The target is a DUF4442 domain-containing protein from a Gemmatimonadota bacterium.

Target sequence: MTLEPGHVKVQLRERRSIRNHLQSIHAIALANLGELTTGLALVGALPESIRGILVGLNVSYTKKARGTIESEAMCTIPEVYEPMDYRVDAKIRDSSGDIVAEVHAHWRLGPVPEKKNTK

Starting nanobody, numbered sequentially along the chain: QVQLQESGGGLVQAGGSLRLTCALSERTDNIYWLGWFRQPPGKEREFVASLVDIGGSPHYTDSVKGRFTISRDNAENTLYLQMNSLKTEDTAVYYCAAFARDRDEPGLYSFYWGQGTQVTVSS

Predicted structure:
């Protein structure tokens, strides 16, 4: 399956909106895909009382990304009682199975502050 | 903050069809991922289908491939799940979900859930 607690795969097709004046998927789109994938794997598995803030992102590009790509992230789900940092990695592959990018995401986890939106 | 409201559930005979609708509120957040989950009786909530906002490539759990289609209408800010060839095993409360990045707070992500809509498939 492509979406489980701590294990997420996300596919992205090459589209006009993510292809600038280059003939491949823009580096920013790959970074966004990796960021999303790590967030889904980690934050999507945490209680609603816990928030995640991406505080750092490192991306290494290893192959020109064309066509359909797939980002995969795997992590264990920590128990969060107080603010803590947690790293989740994603690998992005093309249809040939080759890695086109590796993403290292640094998340800061912590309890959600009380909401101030009262009516 | 994103608010999600499902509708379209109901009672249907096996082999039938239903279309679920998830209305998204006007929002200040960027939605990056939209999906459907379901909770069968006595079981934990499980993934059904998803869309990535920027890519549009749908994902499906194996048991629904070829029968269910996830789609969205950007103009109406609405997510759909077309369910065809329904089986009794598809009986569940169906939830829509969104993963969104806060427009104002850099790096902040939140996962939002709807209230759920009951789908019951009788034999």
């Amino acid at each position: 399956m492509t979406l489980e607690p701590g294990h997420v795969k996300v596919q992205l097709r090459e589209r006009r909106s993510i292809r600038n004046h280059l003939q491949s998927i823009h580096a920013i789109a790959l970074a966004n895909l990796g960021e999303l994938t790590t967030g889904l794997a980690l934050v999507g598995a945490l209680p609603e009382s816990i928030r995640g803030i991406l505080v750092g992102l490192n991306v290494s590009y290893t192959k020109k990304a064309r066509g359909t790509i797939e980002s995969e992230a795997m992590c264990t789900i920590p128990e969060v009682y107080e603010p803590m940092d947690y790293r989740v990695d994603a690998k992005i592959r093309d249809s040939s199975g080759d890695i086109v990018a590796e993403v290292h995401a640094h998340w800061r986890l912590g309890p959600v502050p009380e909401k101030k939106n009262t009516k | 903050q994103v608010q999600l409201q499902e509708s379209g559930g109901g009672l249907v005979q096996a082999g039938g069809s239903l279309r679920l609708t998830c209305a998204l509120s006007e929002r200040t957040d960027n939605i990056y991922w939209l999906g459907w989950f379901r909770q069968p009786p006595g079981k934990e909530r499980e993934f059904v289908a998803s869309l990535v906002d920027i890519g549009g490539s749908p994902h499906y759990t194996d048991s629904v491939k070829g029968r269910f289609t996830i789609s969205r209408d950007n103009a109406e800010n609405t997510l759909y799940l077309q369910m065809n060839s329904l089986k009794t095993e598809d009986t569940a409360v169906y939830y829509c979900a969104a993963f969104a990045r806060d427009r104002d707070e850099p790096g902040l992500y939140s996962f939002y859930w709807g209230q759920g809509t009951q789908v019951t498939v009788s034999s």

Every structure and every effect on binding here is computed, and none is measured.

We begin with Phe99Ile, in the nanobody's CDR3. Phe99 rests against the target's helical residues Leu36, Gly39, Leu40 and Val43. If this variant is tested, it should come out far behind the parent, our best design so far. The model finds no convincing way to dock it. Presumably a short, branched side chain cannot cover that surface as a flat ring does.

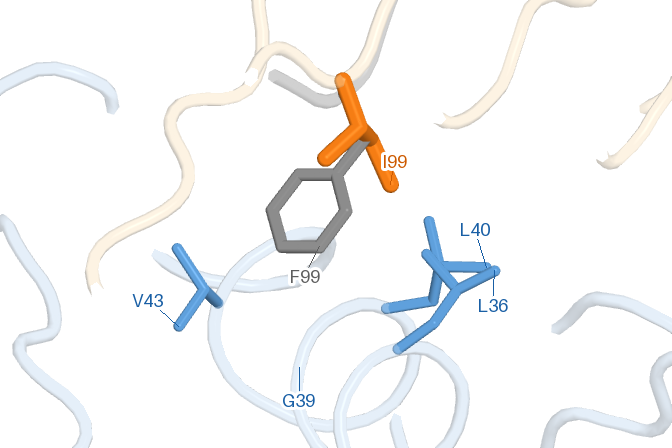
Phe99Ile laid onto the parent's pose by target Leu36, Gly39, Leu40 and Val43, with the old side chain gray, the new one orange and target residues blue. In every panel, a dashed line is a polar contact in that particular model; the discussion ignores those that don't recur across predictions.

Next is Ile54Leu/Ser57Gly, in CDR2. Ile54 touches target Leu12, while Ser57 only grazes target Gln11 and Arg13. This variant is predicted to bind about as well as the parent. The new leucine meets target Asn32 and Leu33, the glycine makes no lasting contact, and the binder's Tyr32 and Val52 lose target Leu36. Gains and losses may cancel, and we keep the parent.

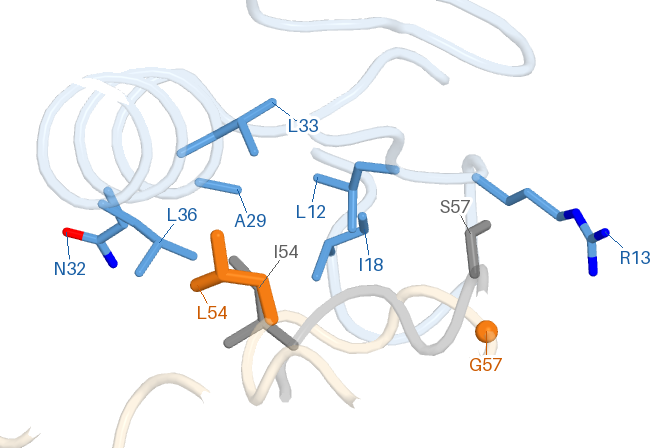
Ile54Leu/Ser57Gly near target Leu12, Arg13, Asn32, Leu33 and Leu36.

Gly55Gln changes a CDR2 residue whose backbone hydrogen-bonds to target Arg15. Predicted affinity comes back essentially flat. Glutamine keeps that bond and leans on the arginine, while the binder's Tyr32 slips off target Leu36. A backbone bond needs no particular side chain, which may explain the tolerance.

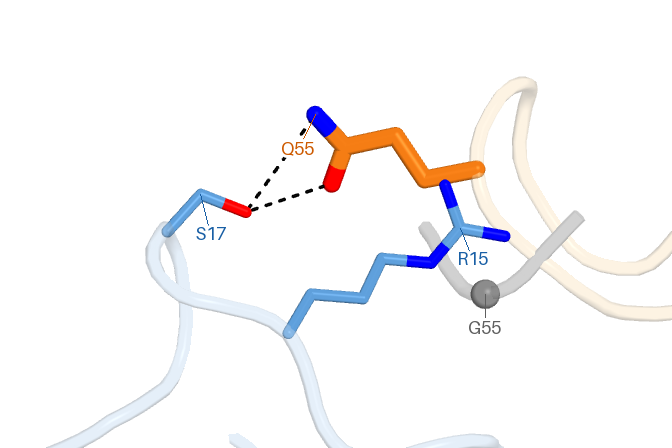
Gly55Gln near target Arg15 and Ser17, with the old binder laid onto the new pose.

Back in CDR3, consider Gly107Met/Leu108Ile. Gly107 makes a backbone-to-backbone hydrogen bond with Leu54 on a target strand, and Leu108 lies against target Arg51 and Ile53. Per the model, the pair probably lowers affinity. All those contacts survive, and the binder's Trp113 even reaches target Glu48, so the contacts do not explain the loss.

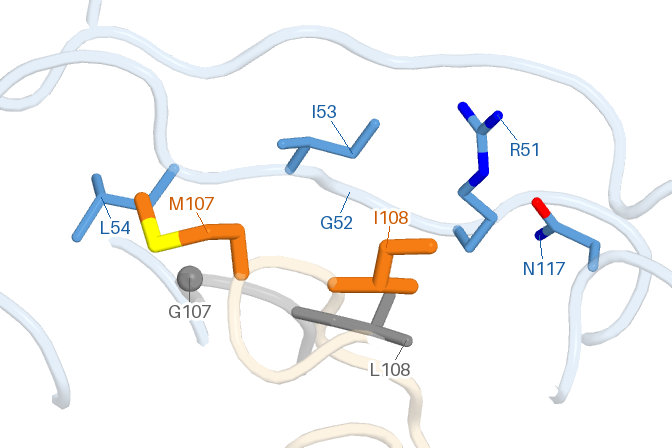
Gly107Met/Leu108Ile beside target Arg51, Gly52, Ile53 and Leu54.

Gly107Tyr changes only the glycine that pairs with target Leu54. It is predicted to weaken binding. Tyrosine retains the backbone bond and adds packing on Leu54, and the binder's Trp113 again meets target Glu48. Extra contact evidently need not mean a better design.

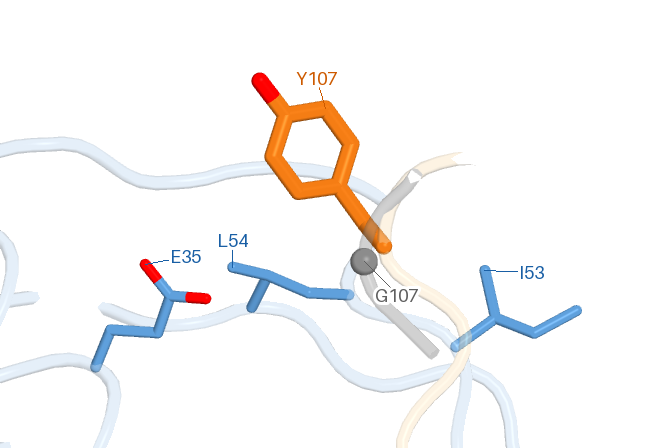
Gly107Tyr near target Glu35, Ile53 and Leu54.

Gly107Leu puts an aliphatic side chain at the same backbone contact with target Leu54. In a test, we would expect it to trail the parent. The hydrogen bond persists, and the Trp113 contact with target Glu48 reappears. Since methionine, tyrosine and leucine all keep the bond, I suspect the loop prefers glycine's small size or backbone freedom.

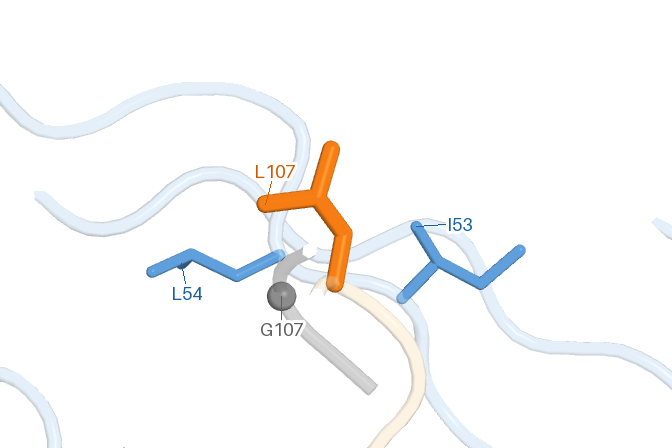
Gly107Leu beside target Ile53 and Leu54.

Now take His59Phe/Phe111Asn. His59, in CDR2, has no stable contact, while Phe111, in CDR3, sits on target Leu40 and Gly44. The variant is modelled as a far weaker binder than the parent, with no reliable docking arrangement. Putting a small polar amide on a hydrophobic patch is a plausible cause, but we cannot separate the two mutations.

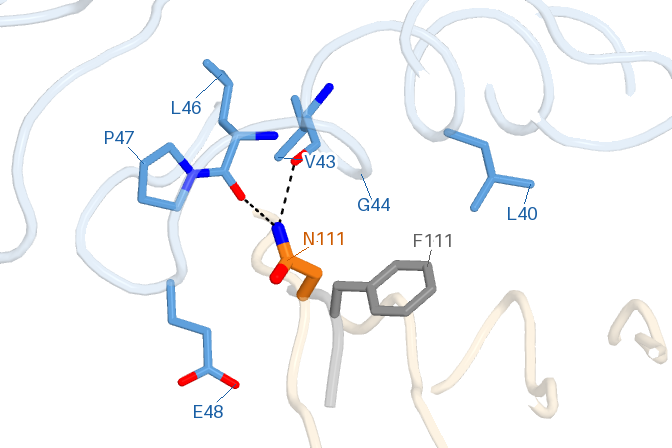
Phe111Asn near target Leu40, Val43, Gly44 and Glu48.

Leu108Ile, on its own, reshapes the side chain lying against target Arg51 and Ile53. The affinity prediction points down. Isoleucine holds Ile53 but loses Arg51, and the binder's Trp113 picks up target Glu48. Isoleucine kept Arg51 in the earlier double mutant, so the common problem may instead be branching close to the backbone.

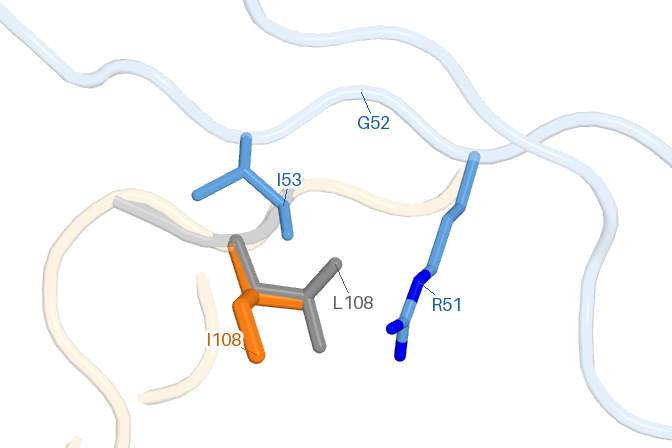
Leu108Ile beside target Arg51, Gly52 and Ile53.

Phe99Leu/Tyr109Lys replaces two CDR3 aromatics. Phe99 covers the target helix from Leu36 to Val43. Tyr109 hydrogen-bonds to target Glu35, packs against it and Trp107, and pairs with the backbone of target Gly52. According to the model, this variant probably loses affinity. The binder shifts, and Leu99 now touches target Glu35. Lys109 forms a salt bridge with Glu35 and both packs and pairs backbones with target Leu54, while the binder's Phe111 gains target Val43. The new charge pair apparently cannot make up for two lost rings.

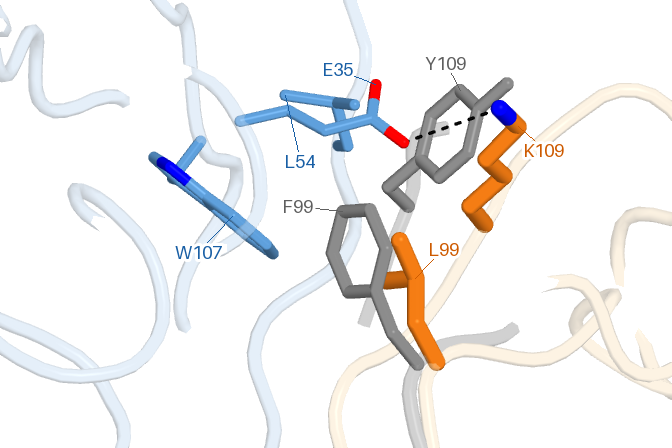
Phe99Leu/Tyr109Lys near target Glu35, Leu54 and Trp107, with the old binder laid onto the new pose.

Pro106Leu alters a CDR3 residue that just brushes target Ile53. It leaves predicted binding about where it was. Leucine makes the same glancing contact, suggesting a peripheral position, although the binder's Tyr32 loses target Leu36 and its Phe47 loses target Met1. We are still working from the starting design.

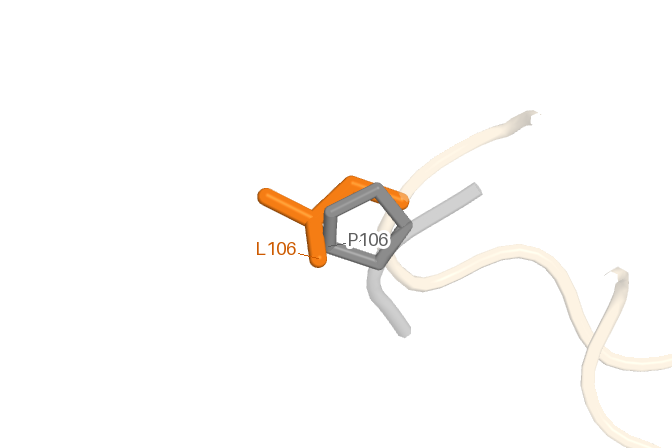
Pro106Leu, with no target residue close enough to be drawn.

Tyr32Arg/Phe99Tyr spans CDR1 and CDR3. Tyr32 touches target Leu36, and Phe99 covers target Leu36, Gly39, Leu40 and Val43. If tested, this variant should come out far ahead of the parent. Arg32 still packs on Leu36, but adds a salt bridge to target Glu35 and hydrogen bonds to target Asn32, including its backbone. Tyr99 preserves the ring's contacts, while the binder's Phe47 loses target Met1. Arginine seems well suited, with a greasy stem for the leucine and a charged tip for its polar neighbors, though neither mutation is tried alone. This becomes the parent.

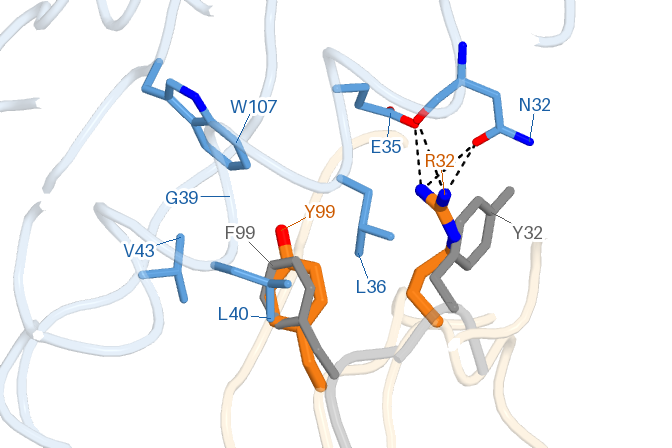
Tyr32Arg/Phe99Tyr by target Asn32, Glu35, Leu36, Gly39, Leu40 and Val43.

In CDR2 we try Val52Ile/Gly56Asn. Val52 contacts target Leu36, and Gly56 only skims target Leu12. The variant is predicted to be a stronger binder than the parent. Ile52 keeps Leu36 and reaches target Val10, Asn56 rests on target Arg15, and the binder's His59 moves a hydrogen bond from the backbone of target Met1 to that of Gln11. Slightly larger side chains may fill this edge better. Both mutations are carried forward, with the credit undivided.

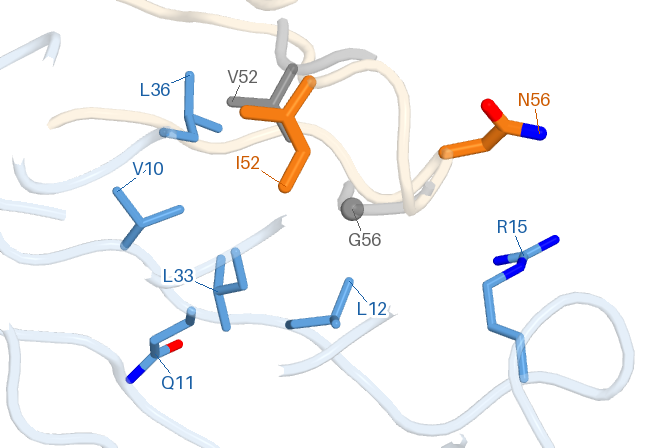
Val52Ile/Gly56Asn near target Val10, Gln11, Leu12, Arg15 and Leu36.

Tyr99Trp/Leu108Ala enlarges the ring on target Leu36, Gly39, Leu40 and Val43, and trims the leucine on target Arg51 and Ile53. Here the computed affinity drops. Trp99 adds target Trp107, but Ala108 loses Ile53. The binder's Tyr109 trades packing on target Leu54 for Glu35, its Asp102 forms a salt bridge with target Arg51, and its Trp113 meets target Glu48. Lost packing along the strand could outweigh these gains, or tryptophan could be too bulky. The parent stays.

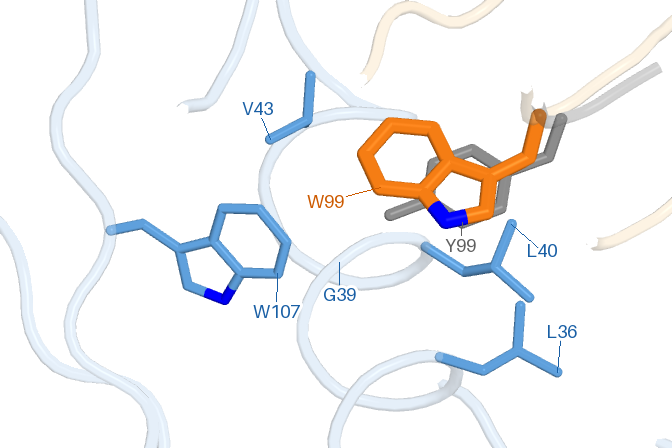
Tyr99Trp against target Leu36, Gly39, Leu40, Val43 and Trp107.

Trp33Leu changes a CDR1 residue touching target Met1, Leu3 and Leu40. The model says it probably boosts affinity. The binder's new Leu33 keeps Met1 and Leu40 but gives up Leu3, while its Phe111 gains target Val43 and its Ile52 loses target Val10. Perhaps the smaller hydrophobic group lets the binder settle better on the helix. We adopt this variant as the parent.

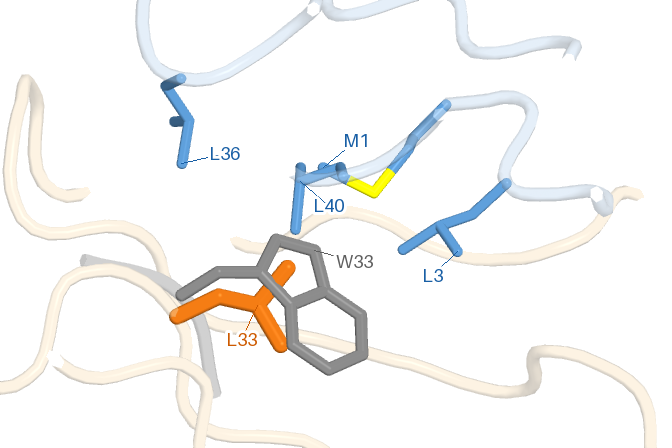
Trp33Leu near target Met1, Leu3, Leu36 and Leu40.

Gly55Val returns to a CDR2 glycine that now only grazes target Leu12 and Arg15. Binding is predicted to stay much the same. Valine lightly brushes target Val10, Gln11, Leu12 and Arg15. The binder's Ile52 gains target Met1, but its Arg32 loses the bond to the backbone of target Asn32 and its Phe111 loses target Val43. As with glutamine, a side chain here seems to offer little, so glycine stays.

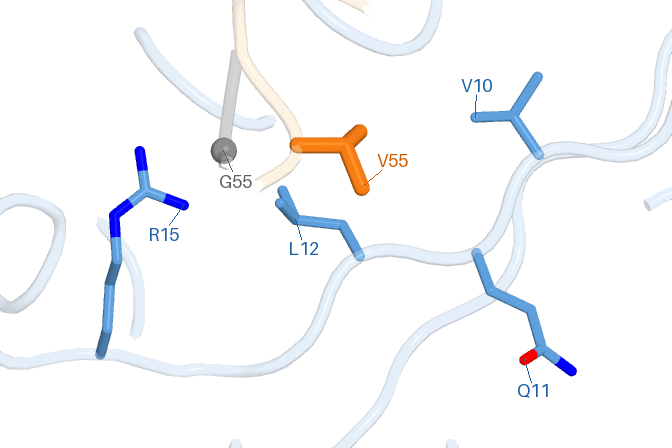
Gly55Val near target Val10, Gln11, Leu12 and Arg15.

Tyr112Phe removes a hydroxyl from a CDR3 residue with no persistent target contact. A test should find it roughly level with the parent. Phenylalanine does not engage the target either, so there is probably little to gain or lose, and we keep tyrosine.

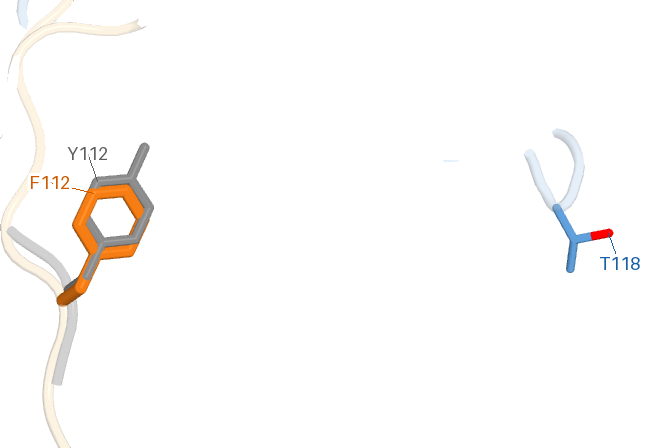
Tyr112Phe near target Thr118.

Tyr99Ser/Gly107Tyr changes both the ring covering target Leu36, Gly39, Leu40 and Val43 and the glycine paired with target Leu54. This variant is expected to bind far more weakly than the parent. Ser99 barely reaches Leu40, and the binder's Phe111 loses target Val43, although its Tyr107 keeps the backbone bond. Gly107Tyr was already unfavorable alone, and uncovering the hydrophobic helix face probably adds to the damage.

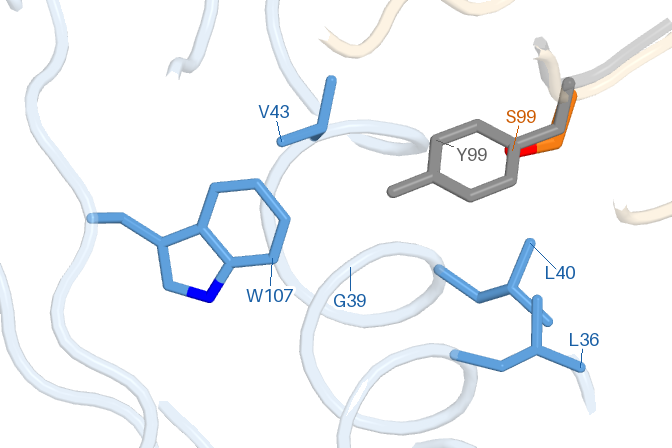
Tyr99Ser by target Leu36, Gly39, Leu40, Val43 and Trp107.

The best design overall is therefore Tyr32Arg/Trp33Leu/Val52Ile/Gly56Asn/Phe99Tyr, which has a confidently modelled interface and is predicted to bind far better than the start.

Its sequence is: QVQLQESGGGLVQAGGSLRLTCALSERTDNIRLLGWFRQPPGKEREFVASLIDIGNSPHYTDSVKGRFTISRDNAENTLYLQMNSLKTEDTAVYYCAAYARDRDEPGLYSFYWGQGTQVTVSS

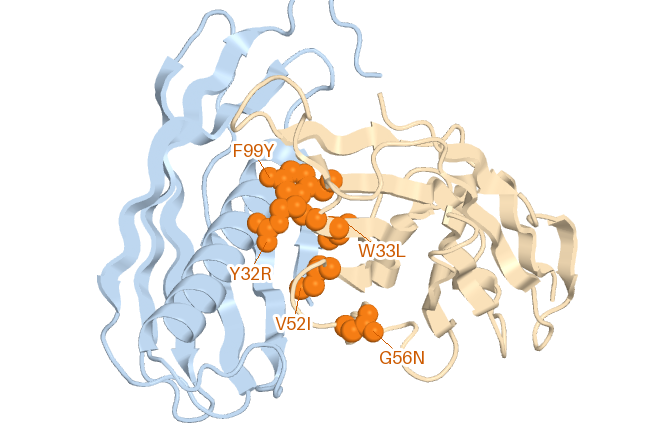
The whole final complex, with the target pale blue, the binder pale orange and side chains that differ from the start as orange spheres.

So what does this target want? The predictions favor hydrophobic cover for its helix face from Leu36 to Gly44. That means a single aromatic ring at binder position 99, tyrosine in the best design, with Phe111 beside it and leucine rather than tryptophan at 33. The binder's Ile52 and Ile54 also lie on target Leu36, and its framework Phe37 and Phe47 cover target Leu3. At binder position 32, the favored design has an arginine reaching target Asn32 and Glu35, and at 56 an asparagine, each introduced alongside another mutation.

Along the target strand from Arg51 to Leu54, the predictions favor leaving CDR3 as it is: Glu105 for the salt bridge to target Arg51, Gly107 and Tyr109 for backbone pairing, and Leu108 for packing. Tyr109 also hydrogen-bonds to target Glu35.

They argue against a nonaromatic residue at binder position 99, a bulky one at 107 and isoleucine at 108. Replacing the rings at 109 or 111 with polar groups also looks risky, though that evidence comes only from double mutants. Binder positions 55, 106 and 112 tolerate the substitutions tried, with no clear predicted gain.